# An antibody Fv against a Prevotella CHC2 zinc finger domain

A cysteine from the zinc finger motif, set in a short loop between two strands, was the landmark of this site. It belonged to the target, a CHC2 zinc finger domain-containing protein from Prevotella, of which the sequence below may be a single domain. All structures and binding outcomes described here came from computation, and none was measured.

Target sequence: MNRETIQQLRQLPVEGVAERLGLRVTRHKSLCPFHDDHHASLTFNVRRNTYRCFACDAHGGTIDLVMRHFAQGLSRRLPLAG

Starting antibody Fv: VH: EVQLVESGGGLVKPGGSLRLSCAASGFTISDNSMNWVRQAPGKGLEWVGRILGKLFGFPTDYAAPVKGRFTISRDDSKNTLYLQMNSLKSEDTAVYYCTTGPPGFSYGTGMAYWGQGTLVTVSS VL: QSVLTQPPSVSGAPGQRVTISCTGSSSNIGGGNVVYWYQQLPGTAPKLIIYGNTNRPSGVPDRFSASKSGPSASLAITGLQAEDEADYYCQSFDRSGGYSQVFGTGTKVTVL

The two are predicted to dock like this:
């Protein structure tokens, strides 16, 4: 992603980014895409423009949401030091 | 390479205070969630507390046995996490670890990186 | 304070399969919260071996696998080897009193 796209993405509302990625957001919550979620565990904070899952502890902003969503299909393995 | 190095452990009497340090390298602590986990000698792992990163305004959460006595803080200029422990009790005797997940993407991926720990002994 | 219950020990001969249970409650695993597993070799810091209920970090052999059903999770070690002799801990998140993390009681695996 180039610098201009990153700056534009940072300024977008995180709930709108989530919906563009295919998440159904209701009352500042959605199913979490980062684990096999059945309980709308992904919560959005509009004021801070962040997300947080209280079931798997995934968290971040708009950039993290996009990057992690795309990384799900590419990497099932966690990068480790060494 | 991510590395975490704890220091500041030692012997302290009940009611005393101690500050632990966790020097981090290979990533910026203000961008990551950081945890403290302890293990009493011969016992299991116990989560102590956590601080979230700068995006979240650095909120903290603590385990019930330490709430009000322990405080997590950081010094970003030194890339160092701290655990201030006050009103220490014998049941606080443990090896204390600092931990984090992989840097870069905020993850619910668990505690992928651990220091080697520092021993705190609370005894008369 | 919530705790995840594990058997104190399990054992097996080299090449066998062992399983380790991890049982929680509706405030943690039973409520859909994700399970992690850690291996702790004697005298060392714990090492993450399972995250996100079933995923192995890079470098963890595929003879380690995990599953989750209802309030319980299970770690399986197949092809048991001497280097698998360690303590194993499950971990999840607990919702009963605000945010907290909870570890299992720990299981010692002995290779006969």
């Amino acid at each position: 992603m180039n610098r201009e796209t990153i700056q534009q993405l940072r300024q977008l509302p995180v709930e709108g980014v989530a919906e563009r990625l295919g998440l159904r957001v209701t009352r500042h919550k959605s199913l979490c895409p980062f684990h096999d979620d059945h309980h709308a565990s992904l919560t959005f904070n509009v004021r801070r423009n962040t997300y947080r899952c209280f079931a798997c502890d995934a968290h971040g902003g708009t950039i993290d949401l996009v990057m992690r969503h795309f990384a799900q299909g590419l990497s099932r393995r966690l990068p480790l030091a060494g | 390479e991510v590395q975490l190095v704890e220091s500041g452990g030692g012997l302290v009497k009940p009611g005393g205070s101690l500050r632990l340090s966790c020097a981090a390298s290979g990533f910026t602590i203000s961008d990551n969630s950081m945890n403290w986990v302890r293990q009493a000698p011969g016992k299991g792992l116990e989560w102590v507390g956590r601080i979230l990163g700068k995006l979240f305004g650095f909120p903290t959460d603590y385990a019930a046995p330490v709430k009000g006595r322990f405080t997590i803080s950081r010094d970003d200029s030194k890339n160092t996490l701290y655990l201030q422990m006050n009103s220490l009790k014998s049941e606080d005797t443990a090896v204390y670890y600092c931990t984090t997940g992989p840097p870069g993407f905020s993850y619910g991926t668990g505690m992928a990186y651990w220091g080697q720990g520092t021993l705190v002994t609370v005894s008369s | 304070q919530s705790v995840l219950t594990q058997p104190p020990s399990v054992s097996g001969a080299p090449g066998q399969r062992v399983t380790i249970s991890c049982t929680g409650s509706s405030s943690n695993i039973g409520g859909g919260n994700v399970v992690y597993w850690y291996q702790q070799l004697p005298g060392t810091a714990p090492k993450l071996i399972i995250y996100g209920n079933t995923n192995r970090p890079s470098g963890v052999p595929d003879r380690f696998s995990a599953s989750k059903s209802g309030p319980s999770a299970s770690l399986a070690i197949t092809g048991l080897q001497a280097e698998d002799e360690a303590d194993y801990y499950c971990q999840s998140f607990d919702r009963s009193g605000g945010y907290s993390q909870v570890f299992g009681t720990g299981t010692k695996v002995t290779v006969l």

The prefixes H: and L: mark the binder's heavy and light chains, and residues without a prefix belong to the target. Numbering is sequential along each chain. In the starting model, the light chain met that cysteine, C56, and its neighbors A55 and D57, while the heavy chain lay against the strand carrying H59. Each step was made on the working design, the best so far, and compared with it.

## Step 1: Y to V at position L:51, F to I at position L:93

Within the binder, these mutations decreased the predicted affinity for the target and were dropped. Framework residue L:Y51 had rested on L78 and hydrogen-bonded to its backbone, while L:F93 in CDR-L3 had covered A55, C56 and D57. The variant could not be placed reliably. Trading broad rings for shorter, branched side chains may have weakened either patch.

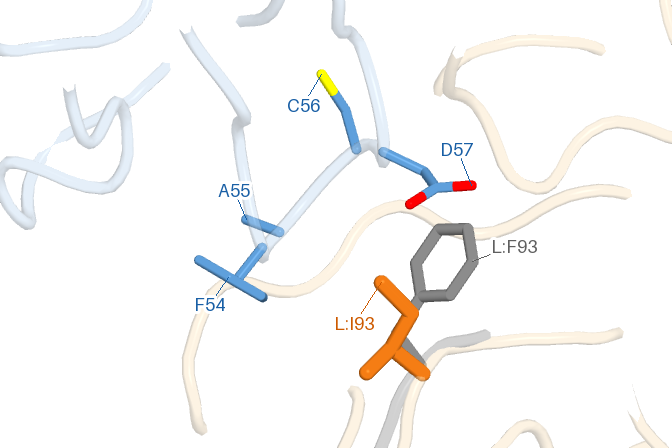
F to I at position L:93, overlaid on the earlier pose near A55, C56 and D57, with the old side chain gray, the new one orange and target residues blue. Each close-up shows one of several predicted models, with close polar atoms joined by dashes; the description keeps to bonds found in a majority of the models.

## Step 2: F to N at position H:56, G to Y at position L:31

The predicted binding outlook was positive, and this variant became the working design. In CDR-H2, H:F56 had lain against T50, H59 and G60, of which asparagine kept only T50. In CDR-L1, L:G31 had grazed H39, whereas tyrosine packed against it and made a hydrogen bond through the backbone. The added ring plausibly outweighed the lost one, though neither mutation was tried alone.

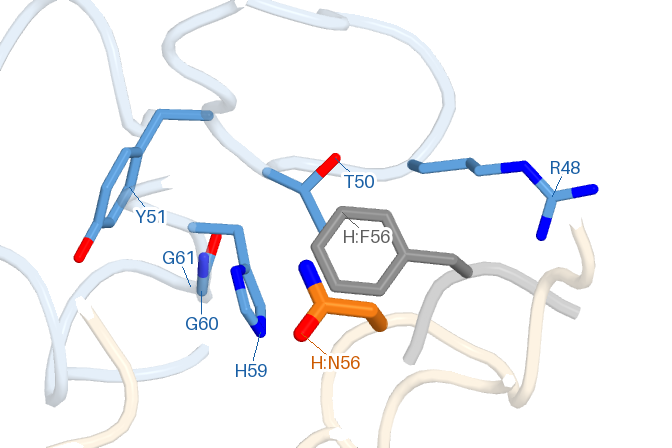
F to N at position H:56, beside T50, H59 and G60.

## Step 3: Y to W at position L:51

Following this mutation, the binder was expected to bind about as tightly as the working design, which stayed unchanged. Tryptophan only brushed L78, giving up the tyrosine's packing and hydrogen bond. That contact therefore seemed dispensable, at least with another aromatic residue in place.

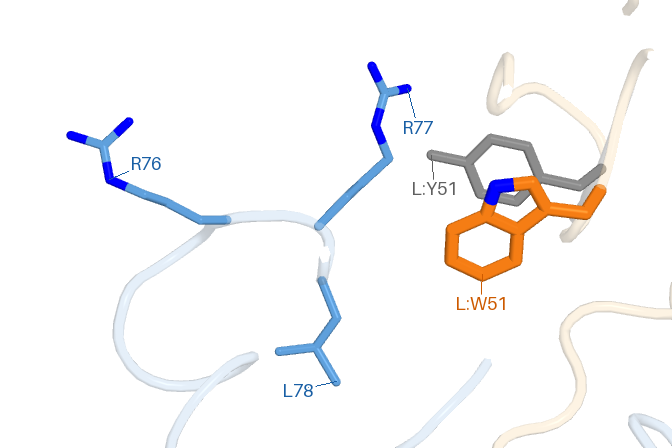
Y to W at position L:51, near R77 and L78.

## Step 4: S to T at position H:33, G to W at position L:32

These changes sharply decreased the predicted affinity and were discarded. H:S33 in CDR-H1 had only skimmed H59, as had L:G32 in CDR-L1 with H35. No dependable pose emerged. Tryptophan may have crowded the H35 loop or cost backbone freedom that glycine allowed, but threonine could have contributed too.

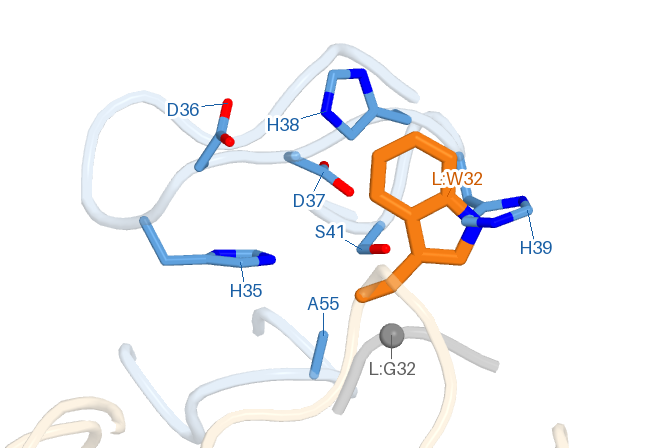
G to W at position L:32, overlaid on the earlier pose beside the loop from H35 to H39.

## Step 5: L to D at position H:52, F to L at position L:93

The computed binding outlook was negative, so neither mutation was kept. H:L52 in CDR-H2 had packed against H59, and L:F93 against A55, C56 and D57. The variant's placement was uncertain. Burying aspartate's charge or losing the flat ring could each have been costly.

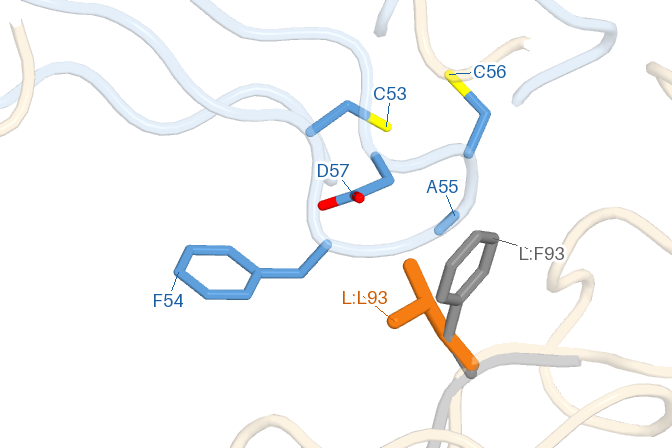
F to L at position L:93, near A55, C56 and D57.

## Step 6: Y to M at position H:107, N to F at position L:33

Following these mutations, the binder was predicted to bind far less tightly, and the working design stood. H:Y107 in CDR-H3 had been resting on F34 and A58, and L:N33 in CDR-L1 on A55. Phenylalanine may have been too large beside A55, but without a trustworthy pose the cause remained open.

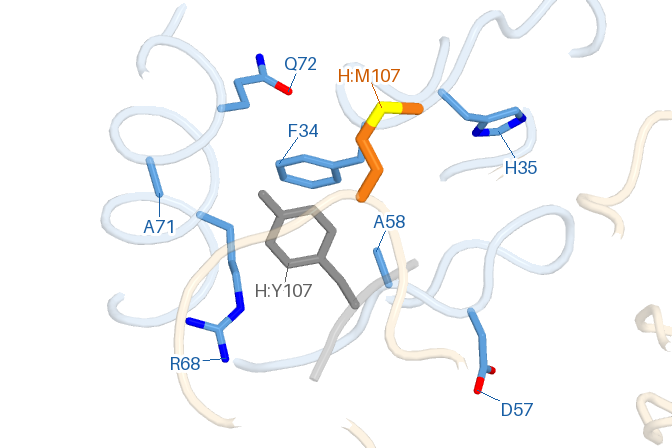
Y to M at position H:107, overlaid on the earlier pose near F34 and A58.

## Step 7: V to Y at position L:34, F to V at position L:93

Within the binder, this pair greatly reduced the modelled affinity and was rejected. L:V34 in CDR-L1 had fitted against H35 and C56, with a backbone-to-backbone hydrogen bond to A55. No reliable pose was found. Such a bond requires close approach, which tyrosine might have blocked, while valine at L:93 offered less surface to the same loop.

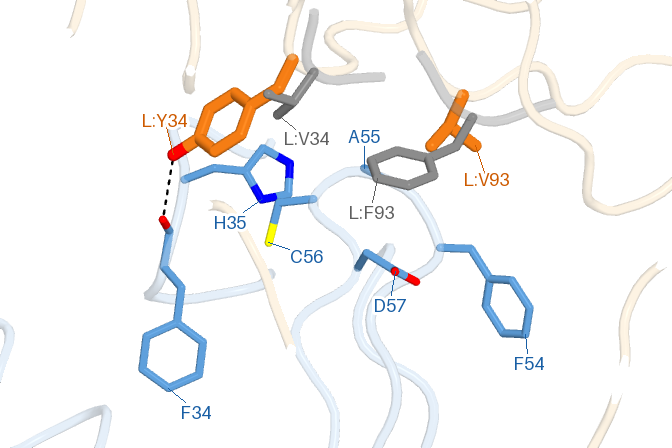
V to Y at position L:34 and F to V at position L:93, around H35, A55, C56 and D57.

## Step 8: L to Y at position H:55, G to A at position H:57

The predicted binding outlook was neutral, and the pair was not carried forward. In CDR-H2, leucine had lightly touched T50 and D64, whereas tyrosine reached R10. Alanine, like glycine, just grazed R48. Elsewhere, H:Y107 lost its packing on F34, so gain and loss may have cancelled.

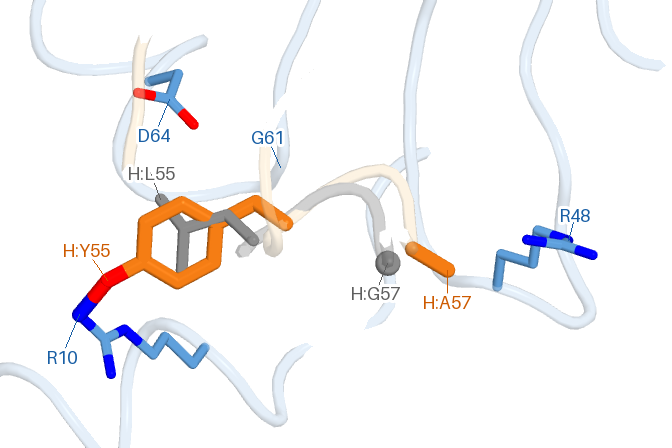
L to Y at position H:55 and G to A at position H:57, near R10, R48 and D64.

## Step 9: R to E at position L:56

Following this mutation, the binder was expected to bind much as before, and arginine stayed. L:R56 in CDR-L2 had made a hydrogen bond to R77 through the backbone, while bringing two positive charges close together. Glutamate removed that repulsion but formed no lasting contact, so the opposite charge apparently went unused.

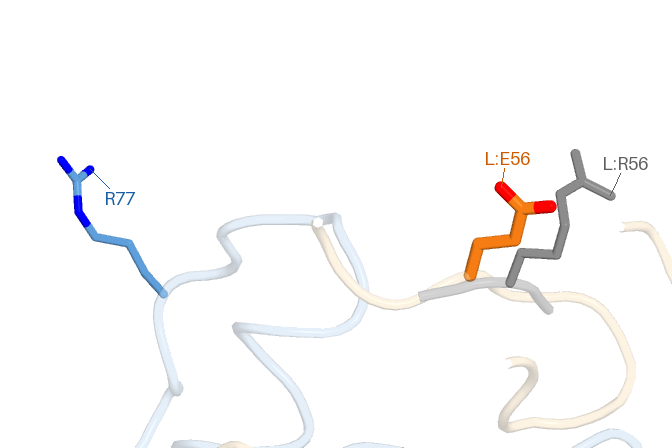
R to E at position L:56, near R77.

## Step 10: S to P at position L:58

This change left the predicted affinity essentially unaltered and was not adopted. L:S58 in CDR-L2 had shared a backbone-to-backbone hydrogen bond with L78. Proline, which has no amide hydrogen to donate, merely brushed A81. Again, a bond to the target's C-terminal stretch seemed to matter little.

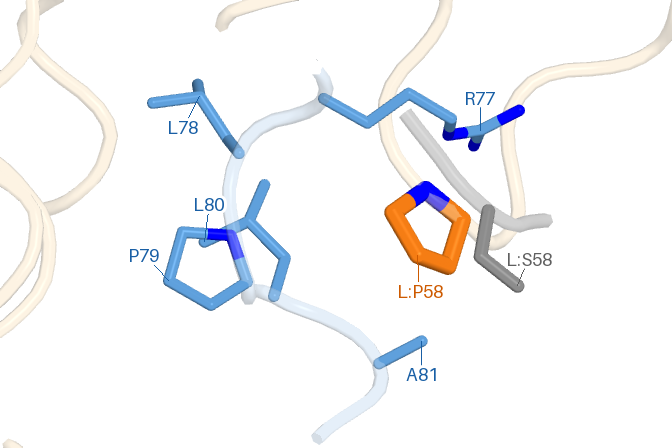
S to P at position L:58, beside the stretch from R77 to A81.

## Step 11: V to H at position L:34, P to E at position L:57

The computed binding outlook was strongly negative, and both mutations were dropped. L:V34 had held H35, A55 and C56, while L:P57 in CDR-L2 had packed on L78 and L80 and made a hydrogen bond to R77 through the backbone. The variant had no credible pose. As in step 7, a ring may not have fitted in valine's place, although glutamate was also an unlikely match for two leucines.

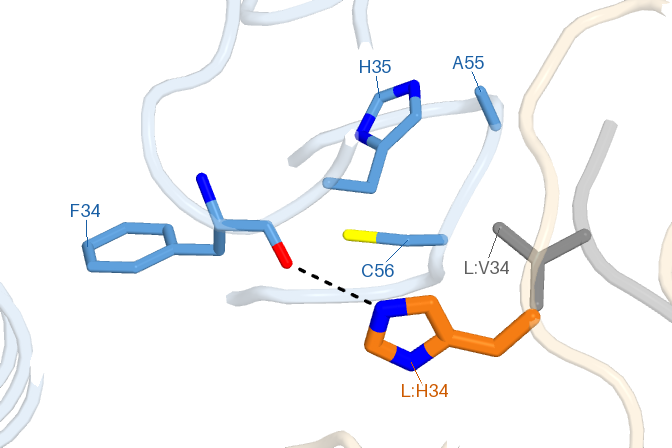
V to H at position L:34, near H35, A55 and C56.

## Step 12: Y to W at position H:107, Y to K at position L:99

Following these mutations, the binder was predicted to bind less tightly, and neither was retained. Tryptophan kept the contacts with F34 and A58, added packing and hydrogen bonds at H59 and R68, and hydrogen-bonded to Y51. H:Y113 also gained a bond to the A81 backbone. In CDR-L3, however, lysine lost both L:Y99's packing on F54 and its hydrogen bond to D57. That loss may have outweighed the heavy chain's gains.

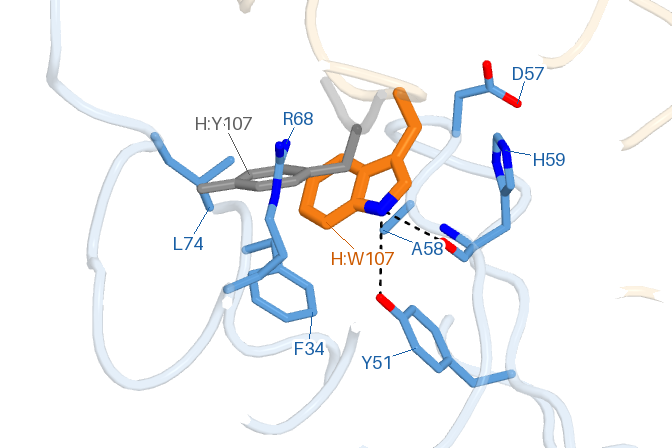
Y to W at position H:107, among F34, Y51, A58, H59 and R68.

## Step 13: Y to E at position H:107, F to L at position L:93

Within the binder, these changes lowered the predicted affinity and were set aside. Glutamate left F34 and A58 to lie against R68 and form a salt bridge with R77, while H:S106 gained packing on H59. Leucine kept A55 and D57 but exchanged C56 for F54. An exposed salt bridge often yields little because water competes for both charges, and it may not have repaid the lost ring contacts.

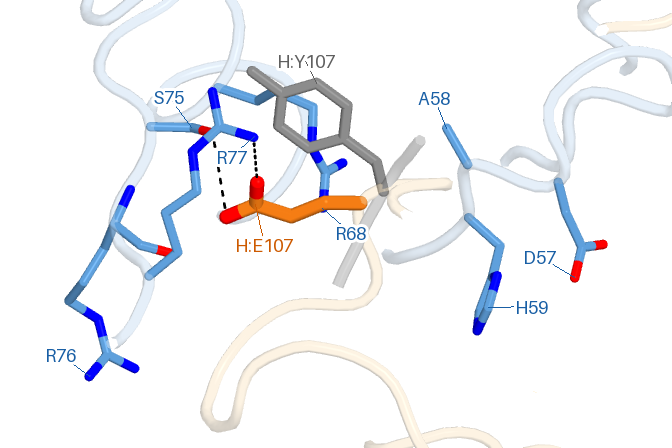
Y to E at position H:107, near H59, R68 and R77.

## Step 14: F to Y at position H:105, Y to S at position H:107

The predicted binding outlook was positive, making this the new working design. In CDR-H3, H:F105 had scarcely reached R68, whereas tyrosine packed along the helix at D64, M67 and R68, with a hydrogen bond to R68 through the backbone. Serine gave up F34 and A58, nestled against H59, and hydrogen-bonded to the H59 backbone and to R68. L:Y31 also gained another hydrogen bond to H39. The small serine may have let its neighbor settle onto the helix, but their contributions could not be separated.

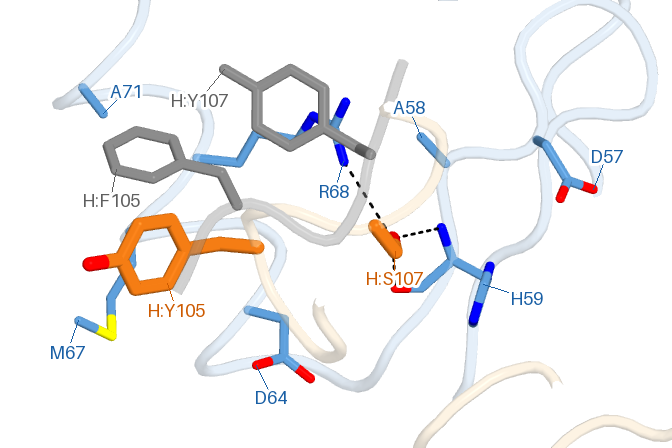
F to Y at position H:105 and Y to S at position H:107, beside H59, D64, M67 and R68.

## Step 15: K to E at position H:54, Y to N at position L:31

Following these mutations, the binder was expected to bind much less tightly, and both were discarded. H:K54 in CDR-H2 had made a hydrogen bond to R48 through the backbone, while glutamate held no stable contact. Asparagine only grazed H39, losing L:Y31's packing and hydrogen bonds. Together with step 2, this suggested that H39 favored a ring, though the H:54 mutation could have shared the blame.

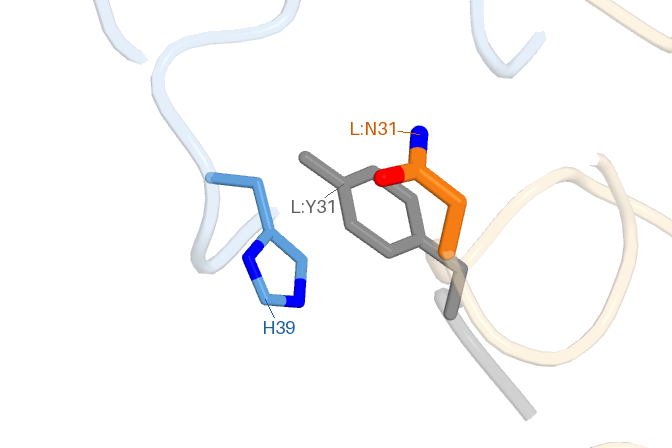
Y to N at position L:31, beside H39.

## Step 16: Y to W at position L:99

This change increased the predicted affinity and entered the working design. Tryptophan preserved the packing on F54 and replaced tyrosine's hydrogen bond to D57 with one to the F54 backbone. The gain came even though L:Y31 lost the extra bond acquired in step 14. Indole offers both a broad face and an NH donor, which probably suited F54 better than tyrosine did, or the flexible lysine of step 12.

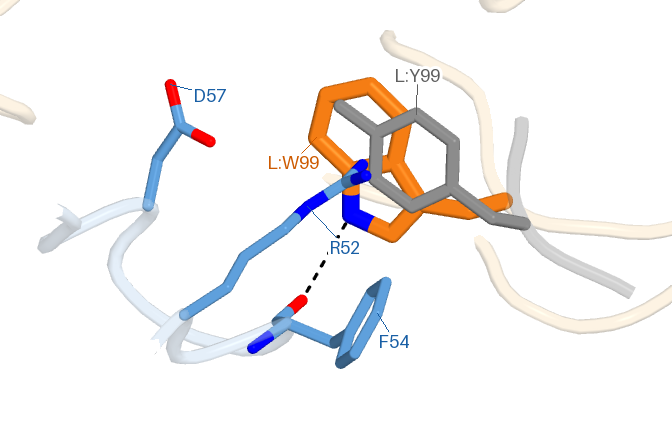
Y to W at position L:99, near R52, F54 and D57.

## Step 17: N to W at position H:32, F to Y at position L:93

The computed binding outlook was negative, so the working design was retained. Neither residue at H:32 in CDR-H1 made a lasting target contact, and L:Y93 covered A55, C56 and D57 just as phenylalanine had. The contacts did not explain the decline.

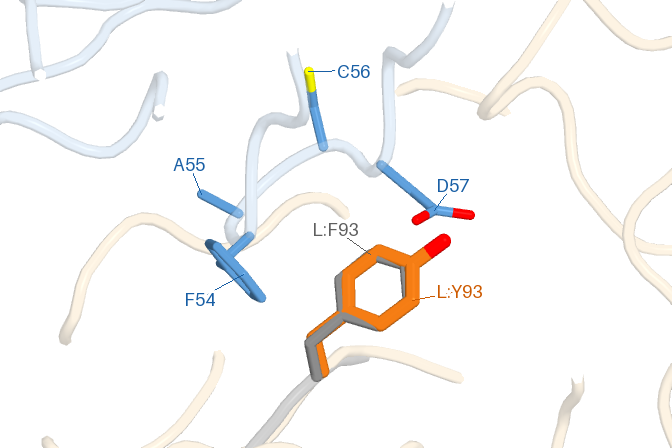
F to Y at position L:93, beside A55, C56 and D57.

## The final design

The best design overall came from step 16 and carried H:N56, H:Y105, H:S107, L:Y31 and L:W99. It was predicted to bind far better than the start, with a confidently modelled interface.

Final sequence: VH: EVQLVESGGGLVKPGGSLRLSCAASGFTISDNSMNWVRQAPGKGLEWVGRILGKLNGFPTDYAAPVKGRFTISRDDSKNTLYLQMNSLKSEDTAVYYCTTGPPGYSSGTGMAYWGQGTLVTVSS VL: QSVLTQPPSVSGAPGQRVTISCTGSSSNIGYGNVVYWYQQLPGTAPKLIIYGNTNRPSGVPDRFSASKSGPSASLAITGLQAEDEADYYCQSFDRSGGWSQVFGTGTKVTVL

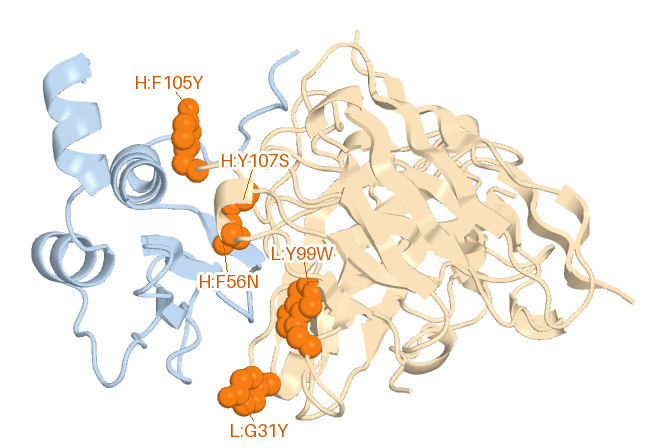
The whole final complex, with the target pale blue, the binder pale orange and side chains that differ from the start as orange spheres.

## What this target wants from a binder

The predictions favored a close fit around the C56 loop, with compact L:N33 and L:V34, the L:Y36 hydroxyl bonded to the C56 backbone, and phenylalanine at L:93. Aromatic residues were favored on either side: tyrosine at L:31 for H39, and tryptophan at L:99 for F54, the only gain traced to a single mutation.

On the heavy chain, they favored tyrosine at H:105 against the helix, paired with small, polar serine at H:107 for H59 and R68. H:L52 packed on H59, and salt bridges joined H:R50 to D57 and H:D61 to R52, though those bridges were never probed.

The predictions argued against bulky rings at L:32 to L:34, replacing L:F93, or giving up the rings at L:31 and L:99, although all those warnings came from paired mutations. Single mutations facing R77 and L78 made little predicted difference.